# A helical minibinder against an Actinomycetes sterol-binding protein

A leucine on one of the target's helices stood out at this site, with side chains from both helices of a 64-residue minibinder gathered around it. The target was a sterol-binding protein from Actinomycetes, and the site also included several methionines and a short strand. None of these binders was made or assayed, so all structures and binding effects are predictions.

Target sequence: MATLEECRAALTQLTEDIAEDGAKINFDRSLSARIKDLDVVLKGRFENGAFSEIEEATDPAADIKLTLTSDDLVAMCAGELNAMKAMATGRLKLDASLGDMMKLRQLLK

Starting binder: MSRRERRELIAELREFQRELRRKAREFIEEQRRSGEPPDREYYESLQYAKDLLQAKQATINALQ

Computed backbone of the complex, before any changes:
């Protein structure tokens, strides 16, 4: 079990890693991550290659909704867990439109 | 993994498949209503949905 601060740092790193490519395709979307074992929601927003600070929230509503454990979030940041494989095996739940899912796949290469 | 946990995971994977099929149907209808010809991104998006459904099915099969 990772700490909330570790999860905030991991999600921040992940969004920064894809921010440059997101700007190239005008990807403008809100994001939420529900961390199952901490019972916490973290939210942020991509807009023109910039992202907001990741904030705690109680409502998971967002354009792109992720659900995963604290350890899996940290592992993805460390390059130890592939996001596409995690989705395939049920470790990562992703709820987004098909078009947005396709864009995320391109951004997370 | 307990037997209960395995059943719940399979149920979640099947729910994801149902939702993805629904999203794909909506995606097809939206393109049709746009009146624009399908492009490469359209076909790639549908292929991605097909591949993801197949991957989830393989995981379900492995858990059974």
């Amino acid at each position: 079990m990772a700490t909330l601060e570790e999860c905030r740092a991991a999600l921040t790193q992940l969004t920064e890693d894809i921010a440059e490519d997101g700007a190239k395709i005008n990807f403008d979307r809100s994001l939420s991550a529900r961390i199952k074992d901490l019972d916490v929601v973290l939210k942020g927003r991509f807009e023109n290659g910039a992202f907001s600070e990741i904030e705690e929230a109680t409502d998971p509503a967002a354009d792109i909704k992720l659900t995963l454990t604290s350890d899996d979030l940290v592992a993805m940041c460390a390059g130890e867990l592939n996001a596409m494989k995690a989705m395939a095996t049920g470790r990562l739940k992703l709820d987004a439109s098909l078009g947005d899912m396709m864009k995320l796949r391109q951004l997370l290469k | 993994m307990s037997r209960r946990e395995r059943r719940e995971l399979i149920a979640e994977l099947r729910e994801f498949q149902r939702e993805l099929r629904r999203k794909a149907r909506e995606f097809i209808e939206e393109q049709r209503r746009s009146g624009e010809p399908p492009d490469r991104e359209y076909y790639e998006s549908l292929q991605y949905a097909k591949d993801l459904l197949q991957a989830k099915q393989a995981t379900i099969n492995a858990l059974q």

Each variant made one replacement in the incumbent, meaning the best design up to that point, and was compared with it.

## The hydrophobic patch and its edges

The thing to know about F27→V, in binder helix 1, was that it left the predicted interaction about the same. The phenylalanine had rested against target L98, and the smaller valine did too. Elsewhere, binder F16 picked up target M101 while binder L52 lost target M87. The ring seemed dispensable for touching L98, but removing it brought no advantage, so F27 stayed.

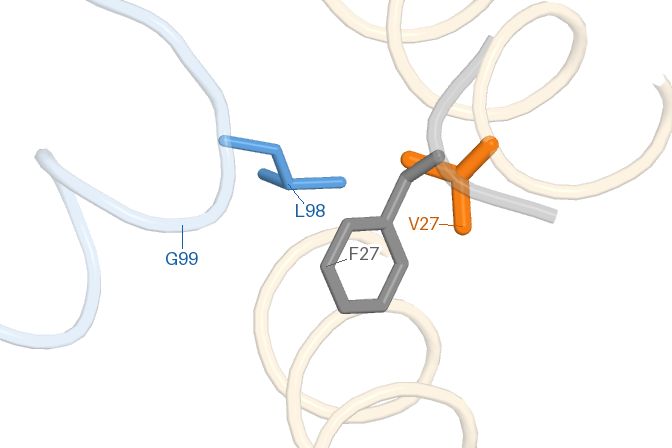
F27→V beside target L98 and G99, with the old side chain gray, the new one orange and target residues blue. Here and below, any dashes link polar atoms that lie close in one sampled model; the text follows the consensus of the predictions, so the two can differ.

For E44→D, in helix 2, the binding outlook was likely neutral. Glutamate only grazed target M102, as did aspartate. Keeping the charge while shortening such a marginal side chain probably changed little that the target could sense.

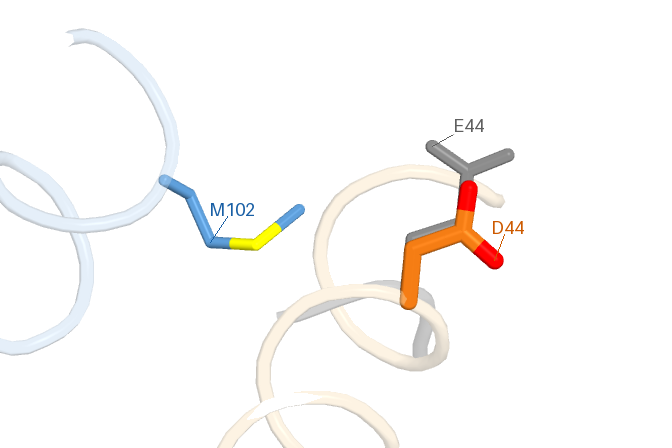
Binder E44→D shown with target M102.

Once L52→I was in helix 2, affinity was expected to be essentially unchanged. Leucine had packed against target M87, whereas isoleucine, which branches closer to the backbone, merely brushed target M101. Binder T59 also lost its hydrogen bond to the backbone of target A88. The contacts did not explain why these losses cost so little, and leucine was retained.

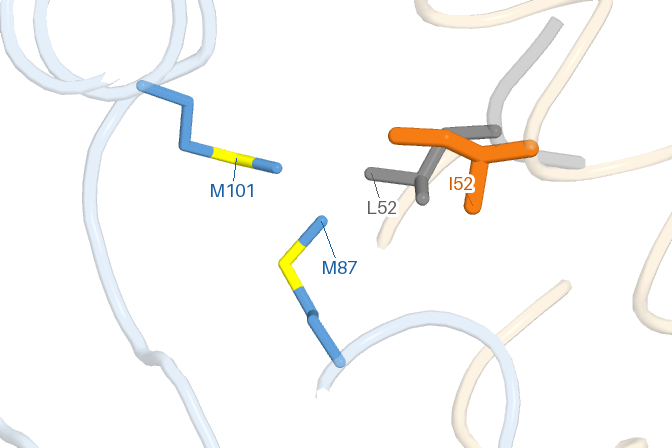
Binder L52→I with target M87 and M101.

The computed verdict on L9→H, early in helix 1, was unchanged binding. Leucine had lain against G90 in a target loop, and the more polar histidine only skimmed T89 and G90. That suggested the original contact contributed little.

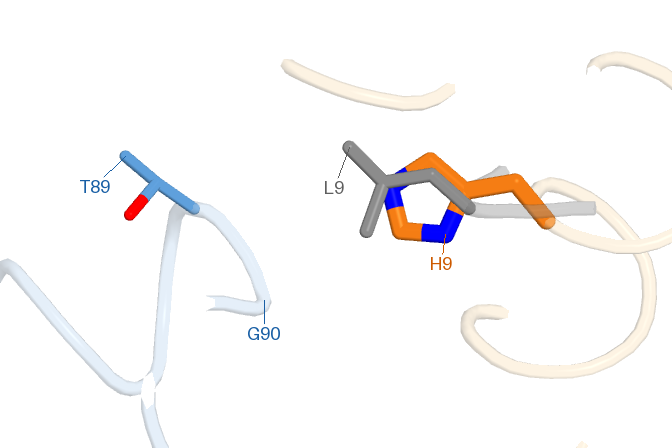
The L9→H replacement near target T89 and G90.

## Around the target's L98 helix

With S45→Q, in helix 2, the thing to know was that it weakened the modelled interaction. Serine had sat against target L98, but with glutamine the binder could not be placed reliably. The longer side chain may have lacked room where the two proteins came close. The starting design remained the incumbent.

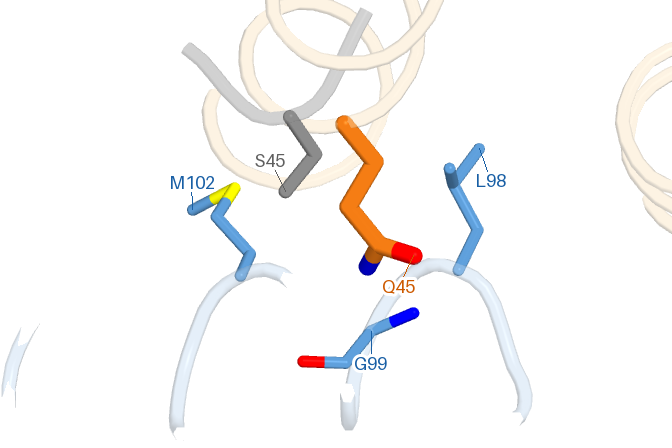
Binder S45→Q with target L98, G99 and M102.

The predicted binding outlook for E41→A, also in helix 2, was neutral. Neither glutamate nor alanine kept up any contact with the target, which was consistent with the charge being removable at no apparent cost or benefit.

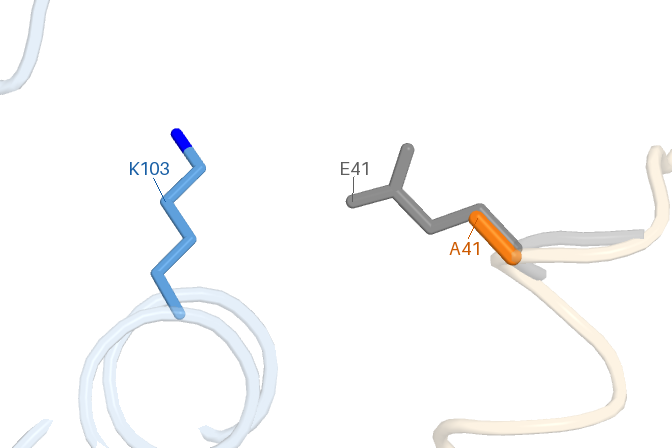
Binder E41→A shown with target K103.

With A24→L in helix 1, predicted affinity was lower. Alanine had made only glancing contact with target L98, and the leucine variant gave no trustworthy bound arrangement. A light contact can look like a gap waiting to be filled, but this space was probably too tight for three more carbons.

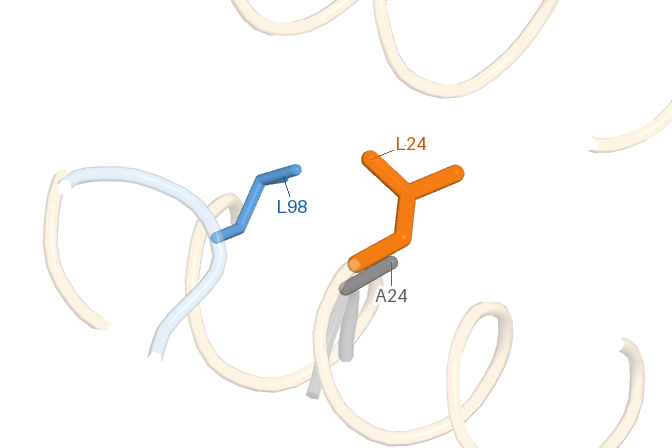
The A24→L replacement beside target L98.

The verdict on A24→G, at the same position, was no real change in predicted binding. Glycine stayed just within reach of target L98, although binder L52 slipped off target M87. Taken with the leucine result, this suggested that position 24 tolerated shrinking better than growing. Alanine, generally the better helix former, remained.

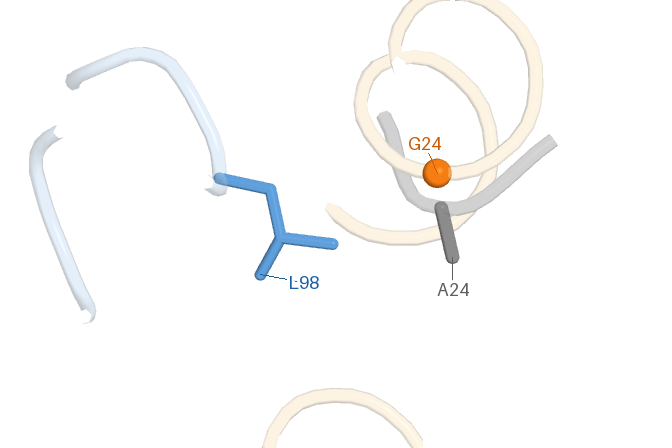
The A24→G replacement beside target L98.

The main point about F27→I, in helix 1, was that it weakened the predicted interaction. Phenylalanine's packing against target L98 gave way to a complex too uncertain to interpret. Valine had been tolerated here, so neither loss of the ring nor branching near the backbone was a sufficient explanation. Isoleucine's extra carbon may have fitted awkwardly, though no contacts were available to confirm that.

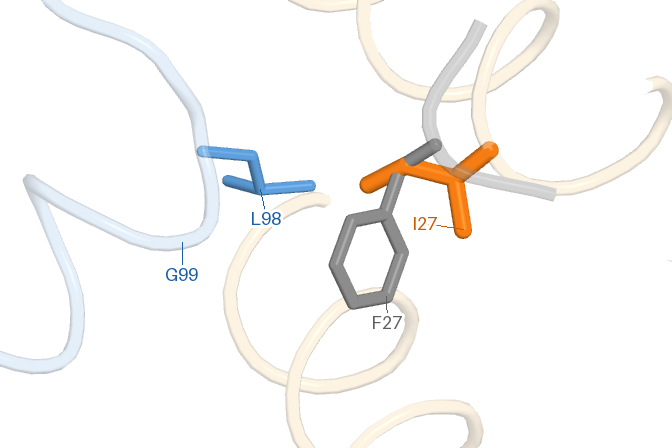
Binder F27→I with target L98 and G99.

For Y48→I, in helix 2, the computed binding outlook was negative. Tyrosine had spread across target M101, M102 and R105, and with isoleucine no convincing binding mode emerged. An aromatic ring offers a broad face to methionine sulfurs and arginine side chains, and a shorter, branched residue probably could not cover the same ground.

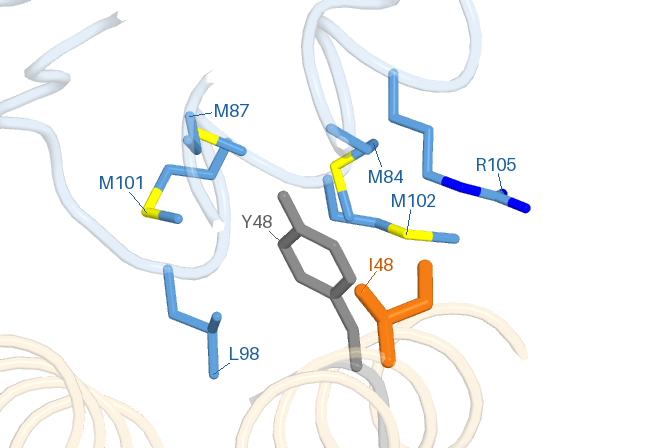
Binder Y48→I among target M84, M87, L98, M101, M102 and R105.

Once A49→L was in the sequence, one residue further along helix 2, expected affinity fell. Alanine had packed directly against target L98, while the leucine variant had no well-defined position on the target. As at binder positions 24 and 45, the likeliest reading was crowding around L98. The incumbent was still the starting design.

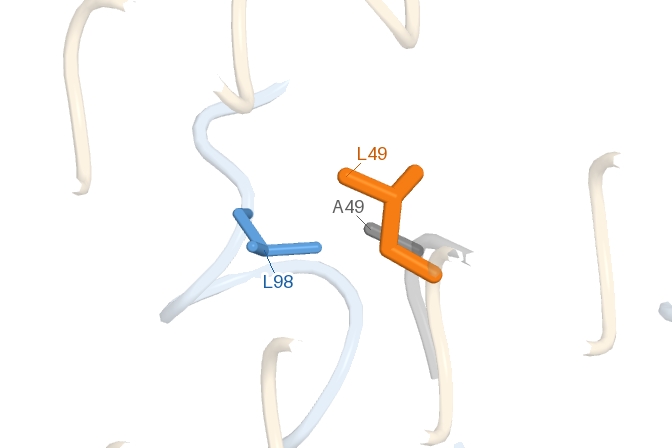
Binder A49→L next to target L98.

## Helix 2 opposite target M84, M87 and A88

The verdict on K56→M, in helix 2, was greatly improved predicted binding. Lysine had hydrogen-bonded to the backbone of target M87 and leaned on target A88. Methionine gave up the hydrogen bond but kept the A88 contact. Around it, binder L52 gained packing against target M84 and A88, and binder F16 settled against target M87.

A plausible explanation was that lysine's charge suited this greasy surface poorly. Stripping water from a charged group is costly, and a backbone hydrogen bond may not repay that cost. Methionine offered similar reach and flexibility without the charge, perhaps letting its neighbours seat more closely. This variant became the incumbent, and K56→M was carried forward.

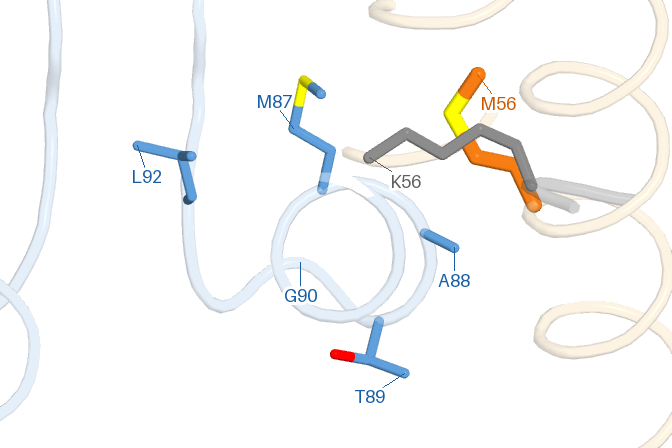
Binder K56→M with target M87, A88, T89, G90 and L92.

What mattered about D51→N, in helix 2 of the new incumbent, was that it weakened the computed interaction. Aspartate and asparagine both made only faint contact with target M84, so the contacts did not account for the difference. The two are nearly the same shape, which left the lost negative charge as a possible cause. D51 was kept.

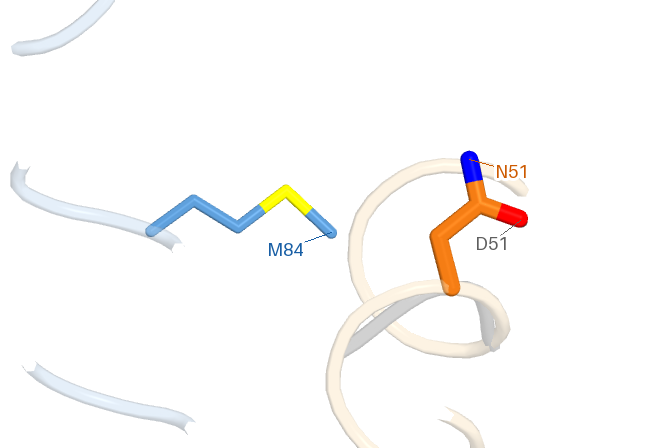
The D51→N replacement beside target M84.

The modelled binding outlook for L52→T, next along the helix, was strongly negative. In the incumbent, leucine lay across target M84, M87 and A88, and threonine held on to M84 alone. Binder L20 also lost target M101. New packing of binder K23, S45 and M56 against target M101, M102 and M87, respectively, did not make up the difference.

Threonine was probably too small and polar for this patch. The earlier tolerance of isoleucine fitted a need for hydrophobic bulk, although that comparison had been made with lysine still at position 56. Leucine stayed.

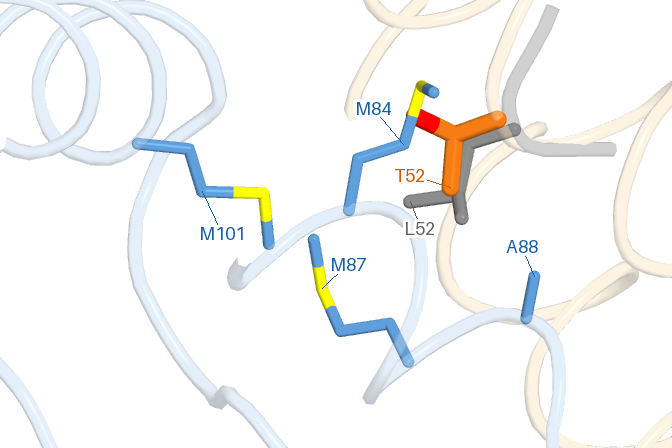
Binder L52→T with target M84, M87, A88 and M101.

## Helix 1 along the target's strand

Once K23→L was in helix 1, predicted affinity was much lower. Lysine had formed a salt bridge with target D95 and rested against target A96. With leucine, the binder's placement became unreliable. Leucine cannot pair with a carboxylate, so the variant likely lost an anchor that aligned helix 1 with the strand. Unlike the lysine at position 56, K23 had an oppositely charged partner, and it was retained.

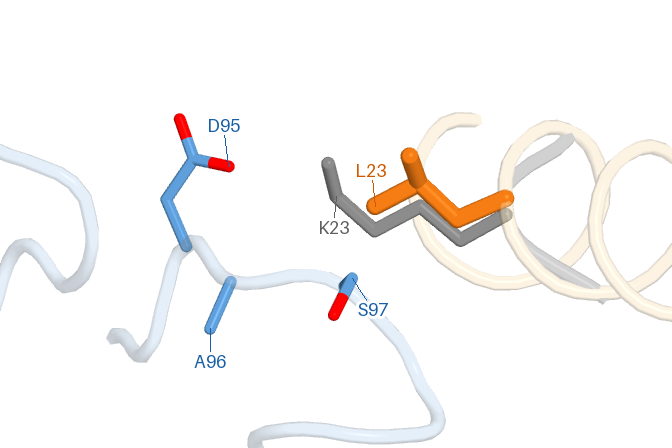
The K23→L variant laid onto the earlier design's pose, with target D95, A96 and S97.

The computed verdict on F16→D, also in helix 1, was improved binding. Phenylalanine had packed against target M87, whereas aspartate formed a salt bridge with K93 on the target's strand. Binder S45 gained packing against target M102, as did binder D51 against target M84, while binder L20 and Y48 both let go of target M101.

The new charge pair plausibly outweighed the lost hydrophobic contact, though the shifts elsewhere may have contributed. Binder D16 and K23 now faced target K93 and D95, each opposite a complementary charge. This variant became the incumbent.

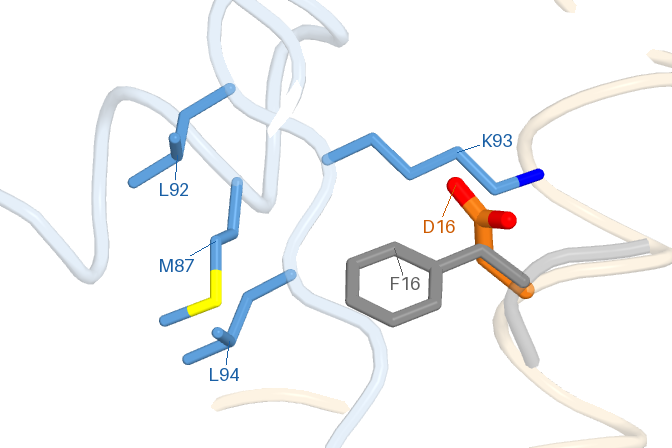
Binder F16→D with target M87, L92, K93 and L94.

## The whole interface

The best design overall carried K56→M and F16→D, and its predicted binding was far better than that of the start, with a confidently modelled interface.

Final binder: MSRRERRELIAELREDQRELRRKAREFIEEQRRSGEPPDREYYESLQYAKDLLQAMQATINALQ

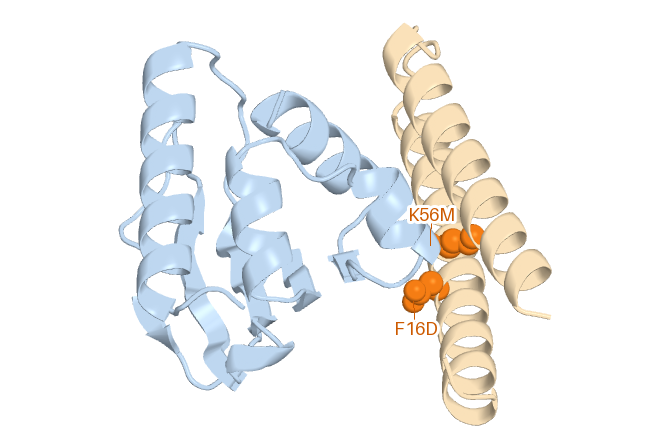
The final complex, with the target pale blue, the binder pale orange and the side chains changed by F16→D and K56→M as orange spheres.

Along the target's strand, the predictions favored complementary charges: an acid at binder position 16 for target K93, and a lysine at 23 that paired with target D95 and hydrogen-bonded to the A96 backbone. Against the methionine-rich surface, they favored an aromatic residue at 48, a leucine-sized hydrophobe at 52 and an uncharged, flexible methionine at 56. Binder T59 added a hydrogen bond to the backbone of target A88, though it was never varied.

Around target L98, the predictions favored small residues at binder positions 24, 45 and 49, with phenylalanine or valine at 27. Positions 9, 41 and 44 were indifferent to the replacements tried. The choices they disfavored were extra bulk beside L98, isoleucine at 27 or 48, asparagine in place of D51, a small polar residue at 52, lysine at 56, and giving up the salt bridge from K23.